On the target, the thing to look at first is a phenylalanine in a loop, with a valine just before it and a leucine right after. The target is a GDSL esterase/lipase from Pentapetalae, possibly only one domain of it, and the binder is a 92-residue minibinder. No bench data here: structures and binding effects alike are computed, never measured.

Target: MDDTHDLWGEGARRIVVGGLPPMGCLPGVITLNSPNEFQPRGCIDKYNSAARDYNKLLQSQLVSMQSGLANFGARIAYVDLYGPVMELIREPTKFGLKEIFKGCCGTGYLEVTFLCNPLSYVCPDANKYMFWDSIHPTEKTYSYVFDTLHPILDFLLKP
Starting binder: MLKPKVRDKEDILELARAVEGYENEELYIVDDDGDEYILYVGRGRLFGFITGSGLLYRREGDRWRLVAAWMLKKLSEDDEEWEIAKYFIYDQ

A model of the two together, with the target as the first chain:
């Protein structure tokens, strides 16, 4: 369980472990798996399938770890990032999103780098974009995903 | 030393080999003709590959124009050969 920020210090009693988002929907992954700029962009199924398999194994490991730590008052929570992100992709207009497969910085098919730079084109309204660049979500996308965490936070904070 | 005039994928690979020691850098380059370039390079990992990215701009008056972009990959740091995953050349 070393993929998360390690909070196993003396004071850590509440641990959050996030799963993978649908990796096949990242703009960089789509670009690398597209034959040309004229093809419709869409999620790459094999990478989403791999993310689901990883998340299933991770959840199994966390259940086992929670059992061993409950005697010490520790609480581990799994954050589902796959579901909320896929919901945005399925219904982008419900959330005011106009672009879900290209980043706001460095927009278009040229999402071939992981770096936004001082010379990059930046879209006119990041609130219409799901992604800031080839791999990072916009603040709007982060905000939506964080809004889905309330039940997990209630679990972590209950006595 | 650095040859920023990129005409084809072989020129991209030559430039990428020359800048392989830079990971996240802005490089200012002047070619033999006096043309000025900025090259942004990034290095990372994606799905088990080492990735090498580049965005190459040429100065045109008081502006910078994107003239080439690329994403390269290799399986390990011991490999000497980059493979082109995607590229664009805009210079005419």
């Amino acid at each position: 369980m070393d993929d998360t920020h390690d909070l196993w210090g003396e004071g850590a009693r509440r641990i959050v472990v996030g799963g993978l988002p649908p990796m096949g929907c990242l703009p960089g992954v789509i670009t690398l798996n597209s034959p040309n700029e004229f093809q419709p962009r869409g999620c790459i199924d094999k990478y989403n399938s791999a993310a689901r398999d990883y998340n299933k194994l991770l959840q199994s490991q966390l259940v086992s770890m929670q059992s061993g730590l409950a005697n010490f008052g520790a609480r581990i929570a799994y954050v589902d990032l796959y579901g909320p992100v896929m919901e945005l992709i399925r219904e982008p207009t419900k959330f005011g999103l106009k672009e879900i497969f290209k980043g706001c910085c460095g927009t278009g098919y040229l999402e071939v780098t992981f770096l936004c730079n001082p010379l990059s084109y930046v879209c006119p309204d990041a609130n219409k974009y799901m992604f800031w660049d080839s791999i990072h979500p916009t603040e709007k996308t982060y905000s939506y995903v964080f809004d889905t965490l309330h039940p997990i936070l209630d679990f972590l904070l209950k006595p | 030393m650095l040859k920023p005039k990129v005409r084809d994928k072989e020129d991209i690979l030559e430039l990428a080999r020359a800048v392989e020691g830079y990971e996240n850098e802005e490089l200012y380059i002047v070619d033999d003709d006096g043309d000025e370039y900025i090259l942004y390079v990034g290095r990372g990992r994606l799905f088990g590959f080492i990735t090498g990215s580049g965005l190459l701009y040429r100065r045109e008056g008081d502006r910078w124009r994107l003239v080439a972009a690329w994403m390269l990959k290799k399986l390990s740091e011991d490999d000497e050969e980059w493979e082109i995953a995607k590229y664009f050349i805009y210079d005419q």

That phenylalanine is F114. Around it lie the loop residues Y109 to L115, a second loop stretch from N117 to S120, and a helical patch with M23, V29, T31, L32 and Y47. The starting binder covers this mostly with strands: Y40, Y57 and W64 near L119, M71 over L32, V112 and F114, F88 by Y109, and F47 in a loop against M23, V29 and Y47. Each mutant below is built on the incumbent, the best design so far. The change comes first, so try a guess before reading on.

**Mutant 1: Y40W, L55I, Y57E**

Y40 on strand 2 lies against target N117, P118 and L119. On strand 3, L55 makes light contact with L115 and N117, while Y57 rests on L119. This mutant is predicted to bind much more weakly, and the incumbent stays. The model gives no dependable placement for the new side chains. A likely contributor is Y57E, which puts a negative charge where an aromatic ring met a leucine, but the three changes can't be separated.

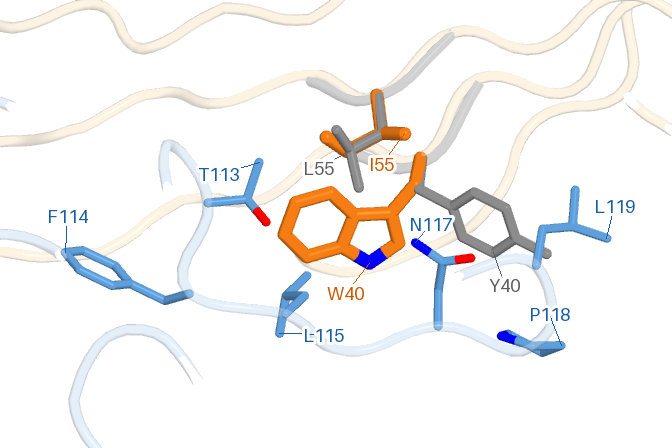
Y40W and L55I laid onto the earlier design's pose, near target T113, F114, L115, N117, P118 and L119; old side chains gray, new ones orange, target blue. These views use one predicted model apiece and draw its polar contacts as dashes; the description keeps to bonds found in a majority of the models.

**Mutant 2: T51M, Y57L, Y90M**

T51 on strand 3 grazes target F114, Y57 sits on L119, and Y90, in a loop near the binder's end, grazes L110. The predicted effect is strongly negative, so nothing carries forward. Again no reliable docked arrangement comes out. Y57L keeps a greasy side chain but loses the ring and the hydroxyl, which may matter beside L119 and N117.

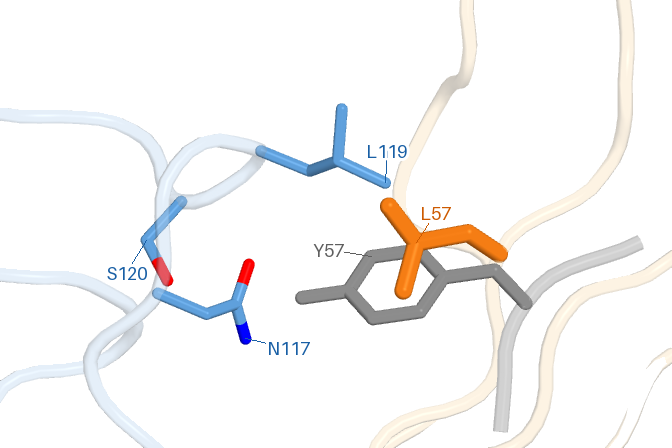
Y57L, with target N117, L119 and S120.

**Mutant 3: Y40K, L46Q, A85M**

Y40 covers N117, P118 and L119. L46, also on strand 2, rests on target V29, and A85 on strand 5 just reaches L32. Predicted affinity decreases by a large margin; the incumbent holds. The new contacts can't be read with any confidence. Two of the changes put polar or charged groups against largely nonpolar neighbours, which probably costs something, though A85M could contribute too.

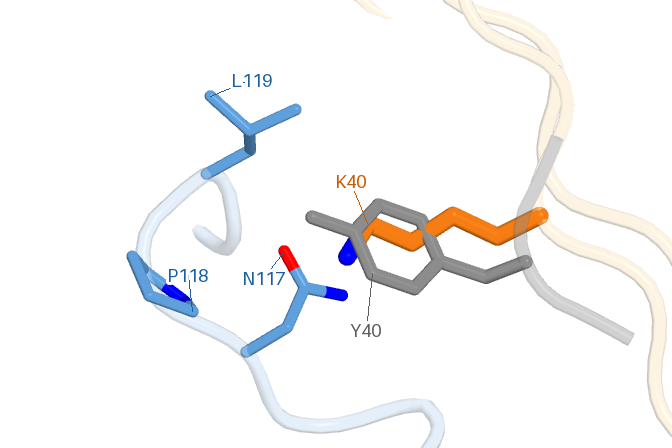
Y40K, with target N117, P118 and L119.

**Mutant 4: F47R, S53P, K86Y**

F47 fills a spot between target M23, V29 and Y47. S53 on strand 3 lightly meets T113 and F114. K86 on strand 5 lies on T31, and its side chain hydrogen-bonds to the backbone of S34. The modelled interaction gets far weaker, and the incumbent is unchanged. No trustworthy pose remains to show what replaces those contacts. Charge at position 47 is a plausible problem in so nonpolar a spot, but proline within a strand is a suspect as well.

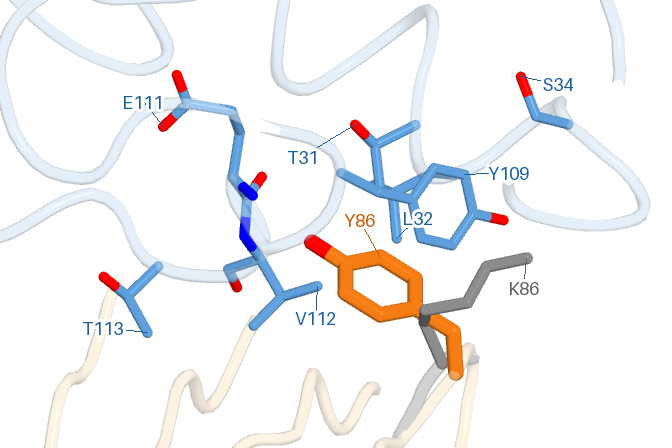
K86Y laid onto the earlier design's pose, with target T31, L32, S34, Y109, E111, V112 and T113.

**Mutant 5: F47W, L66E, M71Y**

F47 touches M23, V29 and Y47 as before. L66 on strand 4 has no steady target contact, while its strand neighbour M71 covers L32, V112 and F114. This one, too, is predicted to bind much more weakly, and it is dropped. The model can't settle where the new residues go. Both F47W and M71Y bring in bulkier side chains at contact positions, so poor fit is a reasonable guess, not a demonstrated cause.

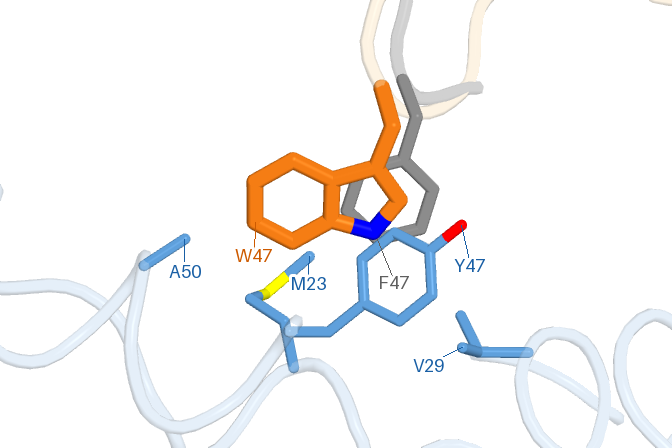
F47W, with target M23, V29, Y47 and A50.

**Mutant 6: Y40M, T51L, M71D**

The old residues are Y40 on N117, P118 and L119, T51 at the edge of F114, and M71 on L32, V112 and F114. Predicted affinity drops heavily, leaving the incumbent in place. There is no confident set of new contacts. M71D swaps a flexible nonpolar side chain for a short charged one among nonpolar target residues, a likely penalty, although Y40M changes a major contact at the same time.

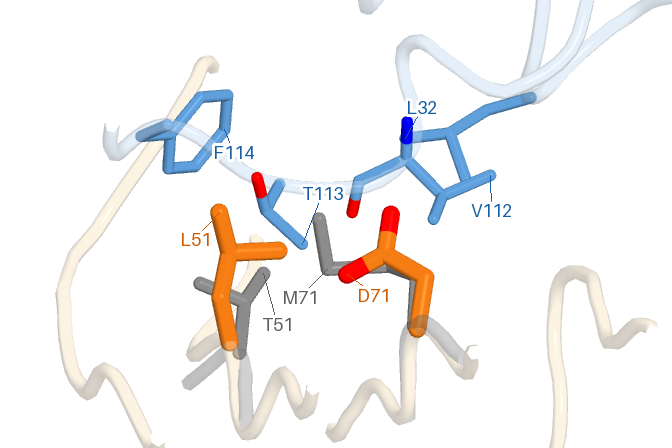
M71D and T51L laid onto the earlier design's pose, with target L32, V112, T113 and F114.

**Mutant 7: I38S, F47V, L55V**

I38 on strand 2 makes slight contact with L119, F47 sits among M23, V29 and Y47, and L55 skims L115 and N117. The outcome is a much weaker predicted interaction, and the incumbent survives. Once more the binding pose is too uncertain to describe. All three replacements are smaller than the originals, so lost contact area may explain part of it.

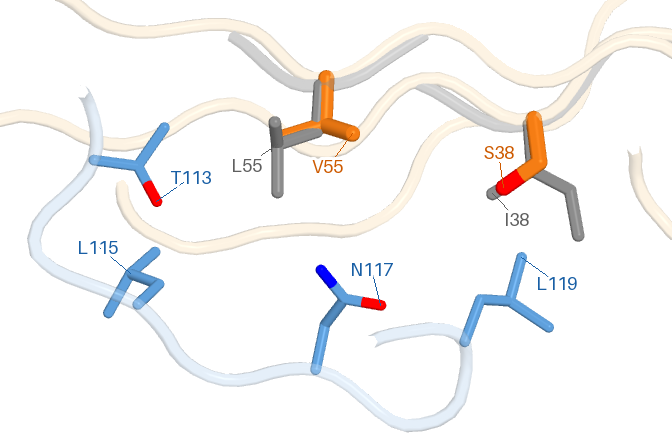
L55V and I38S laid onto the earlier design's pose, with target T113, L115, N117 and L119.

**Mutant 8: Y57R, A69M**

Y57 rests on L119; A69 on strand 4 has no steady contact with the target. The predicted effect is negative, and large. The incumbent carries on without either change. No dependable contacts appear for R57 or M69. Y57R removes an aromatic ring and adds a positive charge, which probably suits L119 poorly, but A69M isn't cleared of blame.

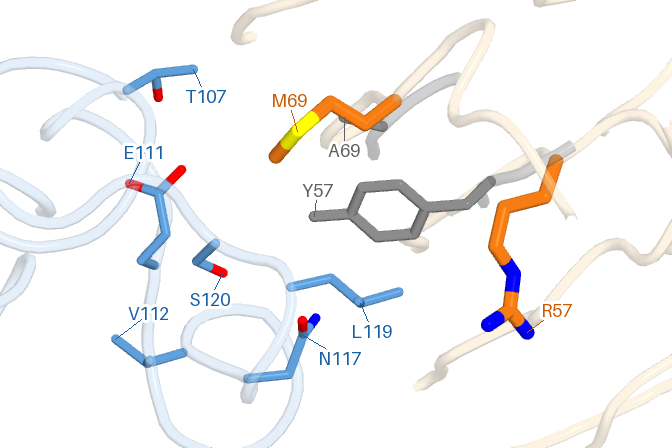
Y57R and A69M, with target T107, E111, V112, N117, L119 and S120.

**Mutant 9: G54H, Y90V**

G54 on strand 3 doesn't steadily touch the target, and Y90 only brushes L110. The mutant is predicted to bind more weakly, a clear drop but not a collapse, so the incumbent remains. Here the pose can be read: neither H54 nor V90 holds a steady target contact, while M71 picks up T31. V90 is smaller than tyrosine, which may be why the touch on L110 disappears. Whether that small loss accounts for the whole drop is unclear.

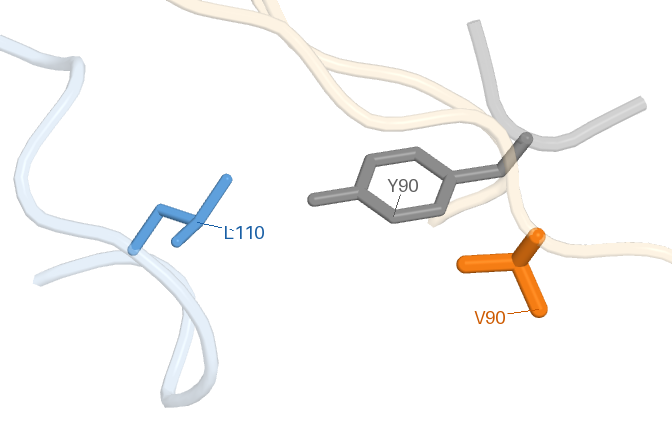
Y90V, with target L110.

**Mutant 10: G42Q, L46W, F88H**

G42 on strand 2 lightly touches L115, L46 rests on V29, and F88 on strand 5 contacts E37, Y109 and L110. Predicted affinity stays about level, and the incumbent isn't replaced. Q42 now covers F114 and L115, and its side chain hydrogen-bonds to the backbone of F114. W46 spreads over G28, V29, F114 and I135. H88, however, keeps only a faint touch on L110. The likely reading is a trade: larger side chains gain contact in strand 2, while the smaller, more polar histidine gives it up in strand 5.

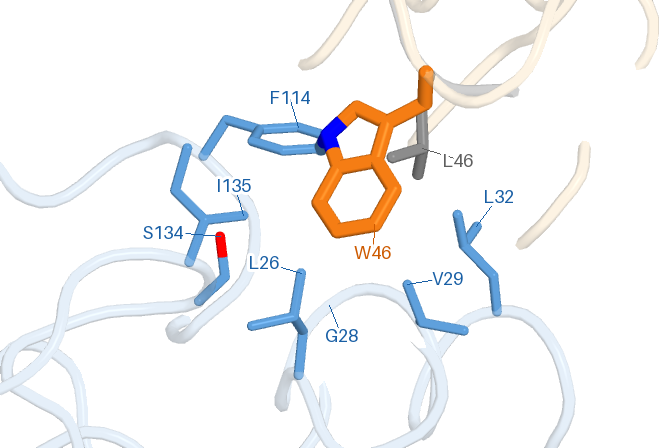
L46W, with target L26, G28, V29, L32, F114, S134 and I135.

**Mutant 11: Y57L, A85V**

Y57 again starts on L119, and A85 starts at the edge of L32. The modelled interaction gets much weaker; both changes are discarded. The new side chains have no reliable placement. Y57L has now appeared with two different sets of partners and a large predicted loss both times. That hints that leucine can't replace the tyrosine, though neither mutant tests it alone.

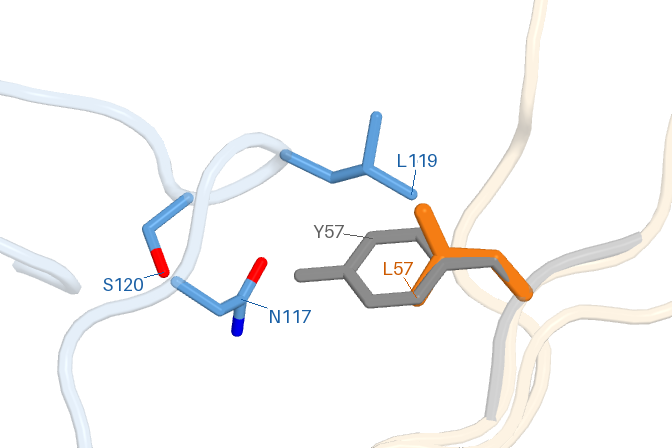
Y57L laid onto the earlier design's pose, with target N117, L119 and S120.

**Mutant 12: Y40E, F88N**

Y40 covers N117, P118 and L119, and F88 covers E37, Y109 and L110. Predicted affinity decreases sharply, so the incumbent is kept. Nothing firm can be said about where E40 and N88 end up. Two aromatic rings are lost in one step, one to a charge and one to a small polar group, and that loss of nonpolar contact is the probable cause.

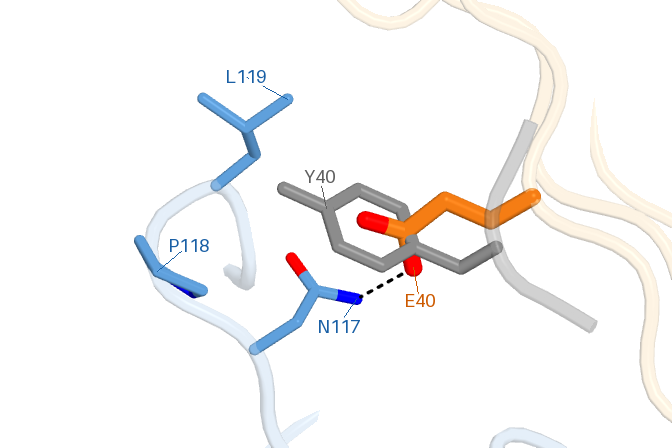
Y40E, with target N117, P118 and L119.

**Mutant 13: Y40G, L55M, F88L**

Y40 and F88 make the same contacts as in the previous entry, and L55 lightly meets L115 and N117. This mutant is predicted to bind far more weakly and goes no further. Its pose isn't trustworthy. Y40G leaves no side chain at all to cover N117, P118 and L119, the simplest explanation on offer, but F88L also removes a ring.

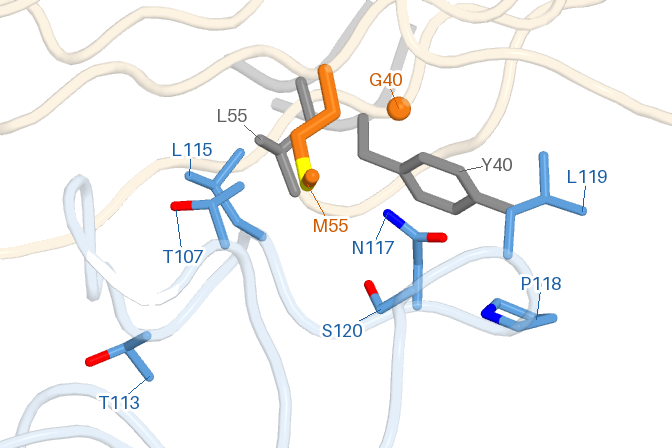
L55M and Y40G, with target T107, T113, L115, N117, P118, L119 and S120.

**Mutant 14: G42W, F47I, K86M**

G42 skims L115, F47 contacts M23, V29 and Y47, and K86 lies on T31 with its side-chain hydrogen bond to the S34 backbone. The predicted effect is strongly negative, and the incumbent stands. The model offers no clear new contacts. F47I loses the aromatic ring in the M23, V29 and Y47 spot, a plausible cost; what G42W and K86M each contribute can't be told from this combination.

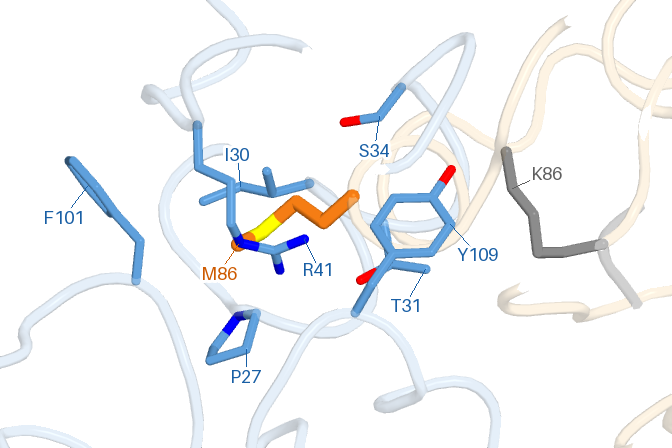
K86M laid onto the earlier design's pose, with target P27, I30, T31, S34, R41, F101 and Y109.

**Mutant 15: T51I, W64R**

T51 touches F114 only lightly, while W64 on strand 4 lies on L119. Binding is predicted to be weaker, plainly though not drastically, and the incumbent keeps its place. No well-defined pose comes with it. Trading W64's large nonpolar surface for a charged arginine next to L119 is the likelier cost, with T51I unresolved.

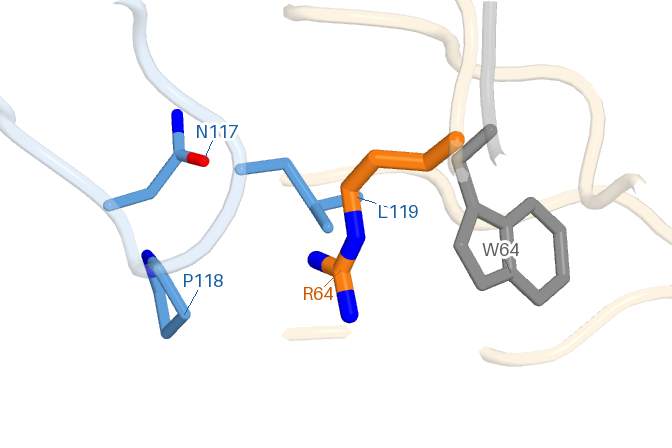
W64R laid onto the earlier design's pose, with target N117, P118 and L119.

**Mutant 16: Y22E, I29Y, K86M**

Y22, in a loop, and I29, on strand 1, have no steady target contact. K86 lies on T31 and bonds through its side chain to the S34 backbone. This mutant is predicted to bind more tightly, and it becomes the incumbent with all three changes carried forward. The pose shifts. M86 now touches T31 and Y109, L46 gains G28 and L32, and F49 gains L32, while E22 and Y29 still make no steady contact. Uncharged methionine probably suits Y109 better than lysine does, but the credit belongs to the set.

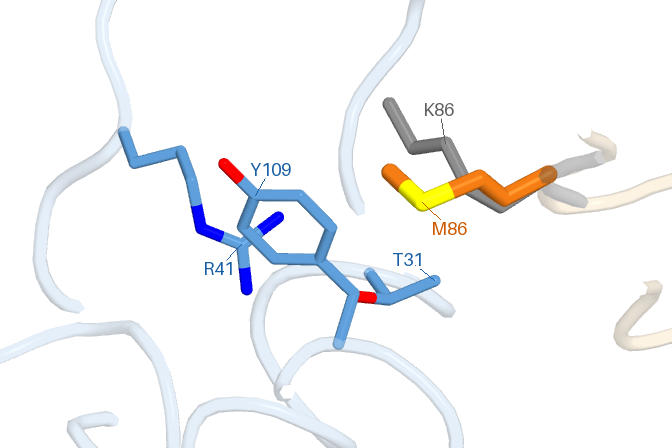
K86M, the old binder laid onto the new pose, with target T31, R41 and Y109.

**Mutant 17: G44R, L55N**

In the new incumbent, G44 on strand 2 has no steady target contact, and L55 rests on L115. The predicted change in binding is negligible, so neither change is kept. R44 hydrogen-bonds to T113. N55 stays on L115 and bonds through its side chain to that residue's backbone. M86 gains L110, but L46 loses G28 and V29. New polar contacts may simply be offset by lost nonpolar ones.

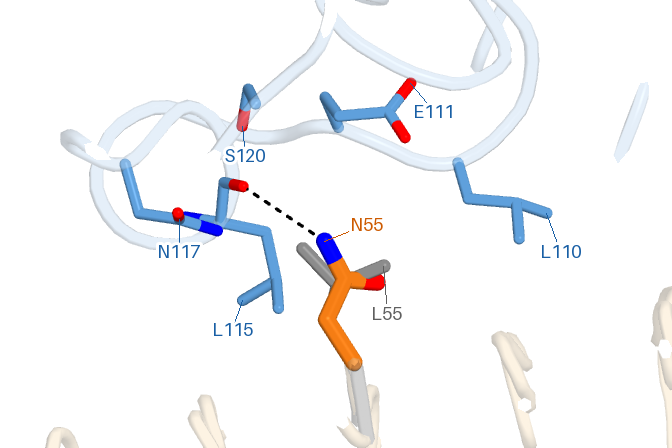
L55N, with target L110, E111, L115, N117 and S120.

**Mutant 18: G44R, L66E**

G44 again starts without steady contact, and L66 on strand 4 just reaches T107. Predicted affinity increases, and this mutant becomes the incumbent, keeping both changes. R44 covers V112 and hydrogen-bonds to T113; E66 touches T107 as lightly as leucine did. L46 again loses G28 and V29. Arginine's length and polarity plausibly help it use a spot where glycine had no side chain, but L66E may share the credit.

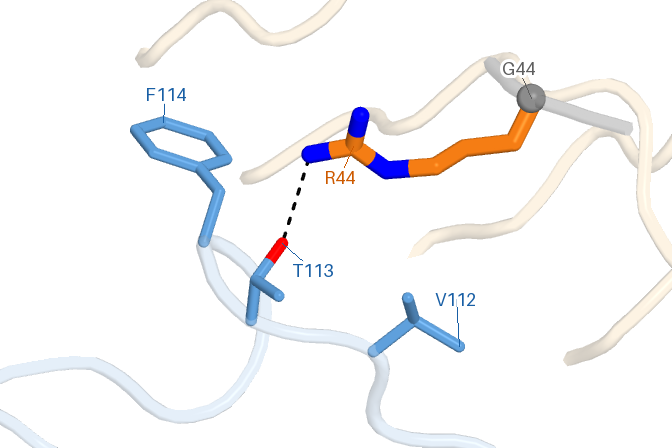
G44R, with target V112, T113 and F114.

**Where it ends up**

The best design overall is that last mutant. It carries Y22E, I29Y, G44R, L66E and K86M, and is predicted to bind far more tightly than the starting binder.

Final binder: MLKPKVRDKEDILELARAVEGEENEELYYVDDDGDEYILYVGRRRLFGFITGSGLLYRREGDRWREVAAWMLKKLSEDDEEWEIAMYFIYDQ

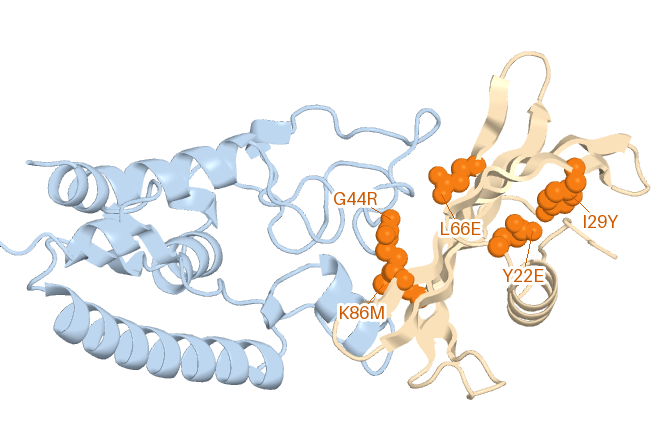
The whole final complex, target pale blue and binder pale orange, with side chains that differ from the start as orange spheres.

**What this target wants from a binder**

The predictions favor a broad, mostly nonpolar surface with a few well-placed polar contacts. Near N117 and L119, keep aromatics: Y40, Y57 and W64. Every replacement tried at these positions comes with a predicted loss, although always alongside other changes. In the final model Y57 also hydrogen-bonds to N117.

Against M23, V29 and Y47, phenylalanine at 47 is the safe choice; arginine, tryptophan, valine and isoleucine all sit in losing combinations. M71 looks similar, since neither tyrosine nor aspartate appears in a mutant that holds up. By Y109, an aromatic at 88 looks sensible, but histidine there came out level in company, so that preference is softer. Position 46 tolerates tryptophan in the same mutant, and 55 accepts asparagine in another.

At 86, methionine by T31 and Y109 is favored in one set and fails in another that also alters F47, so context matters. At 44, a long polar arginine can reach T113 and V112. The main things to avoid are charges facing L119 or the M23, V29 and Y47 patch, and changing several large contact residues at once.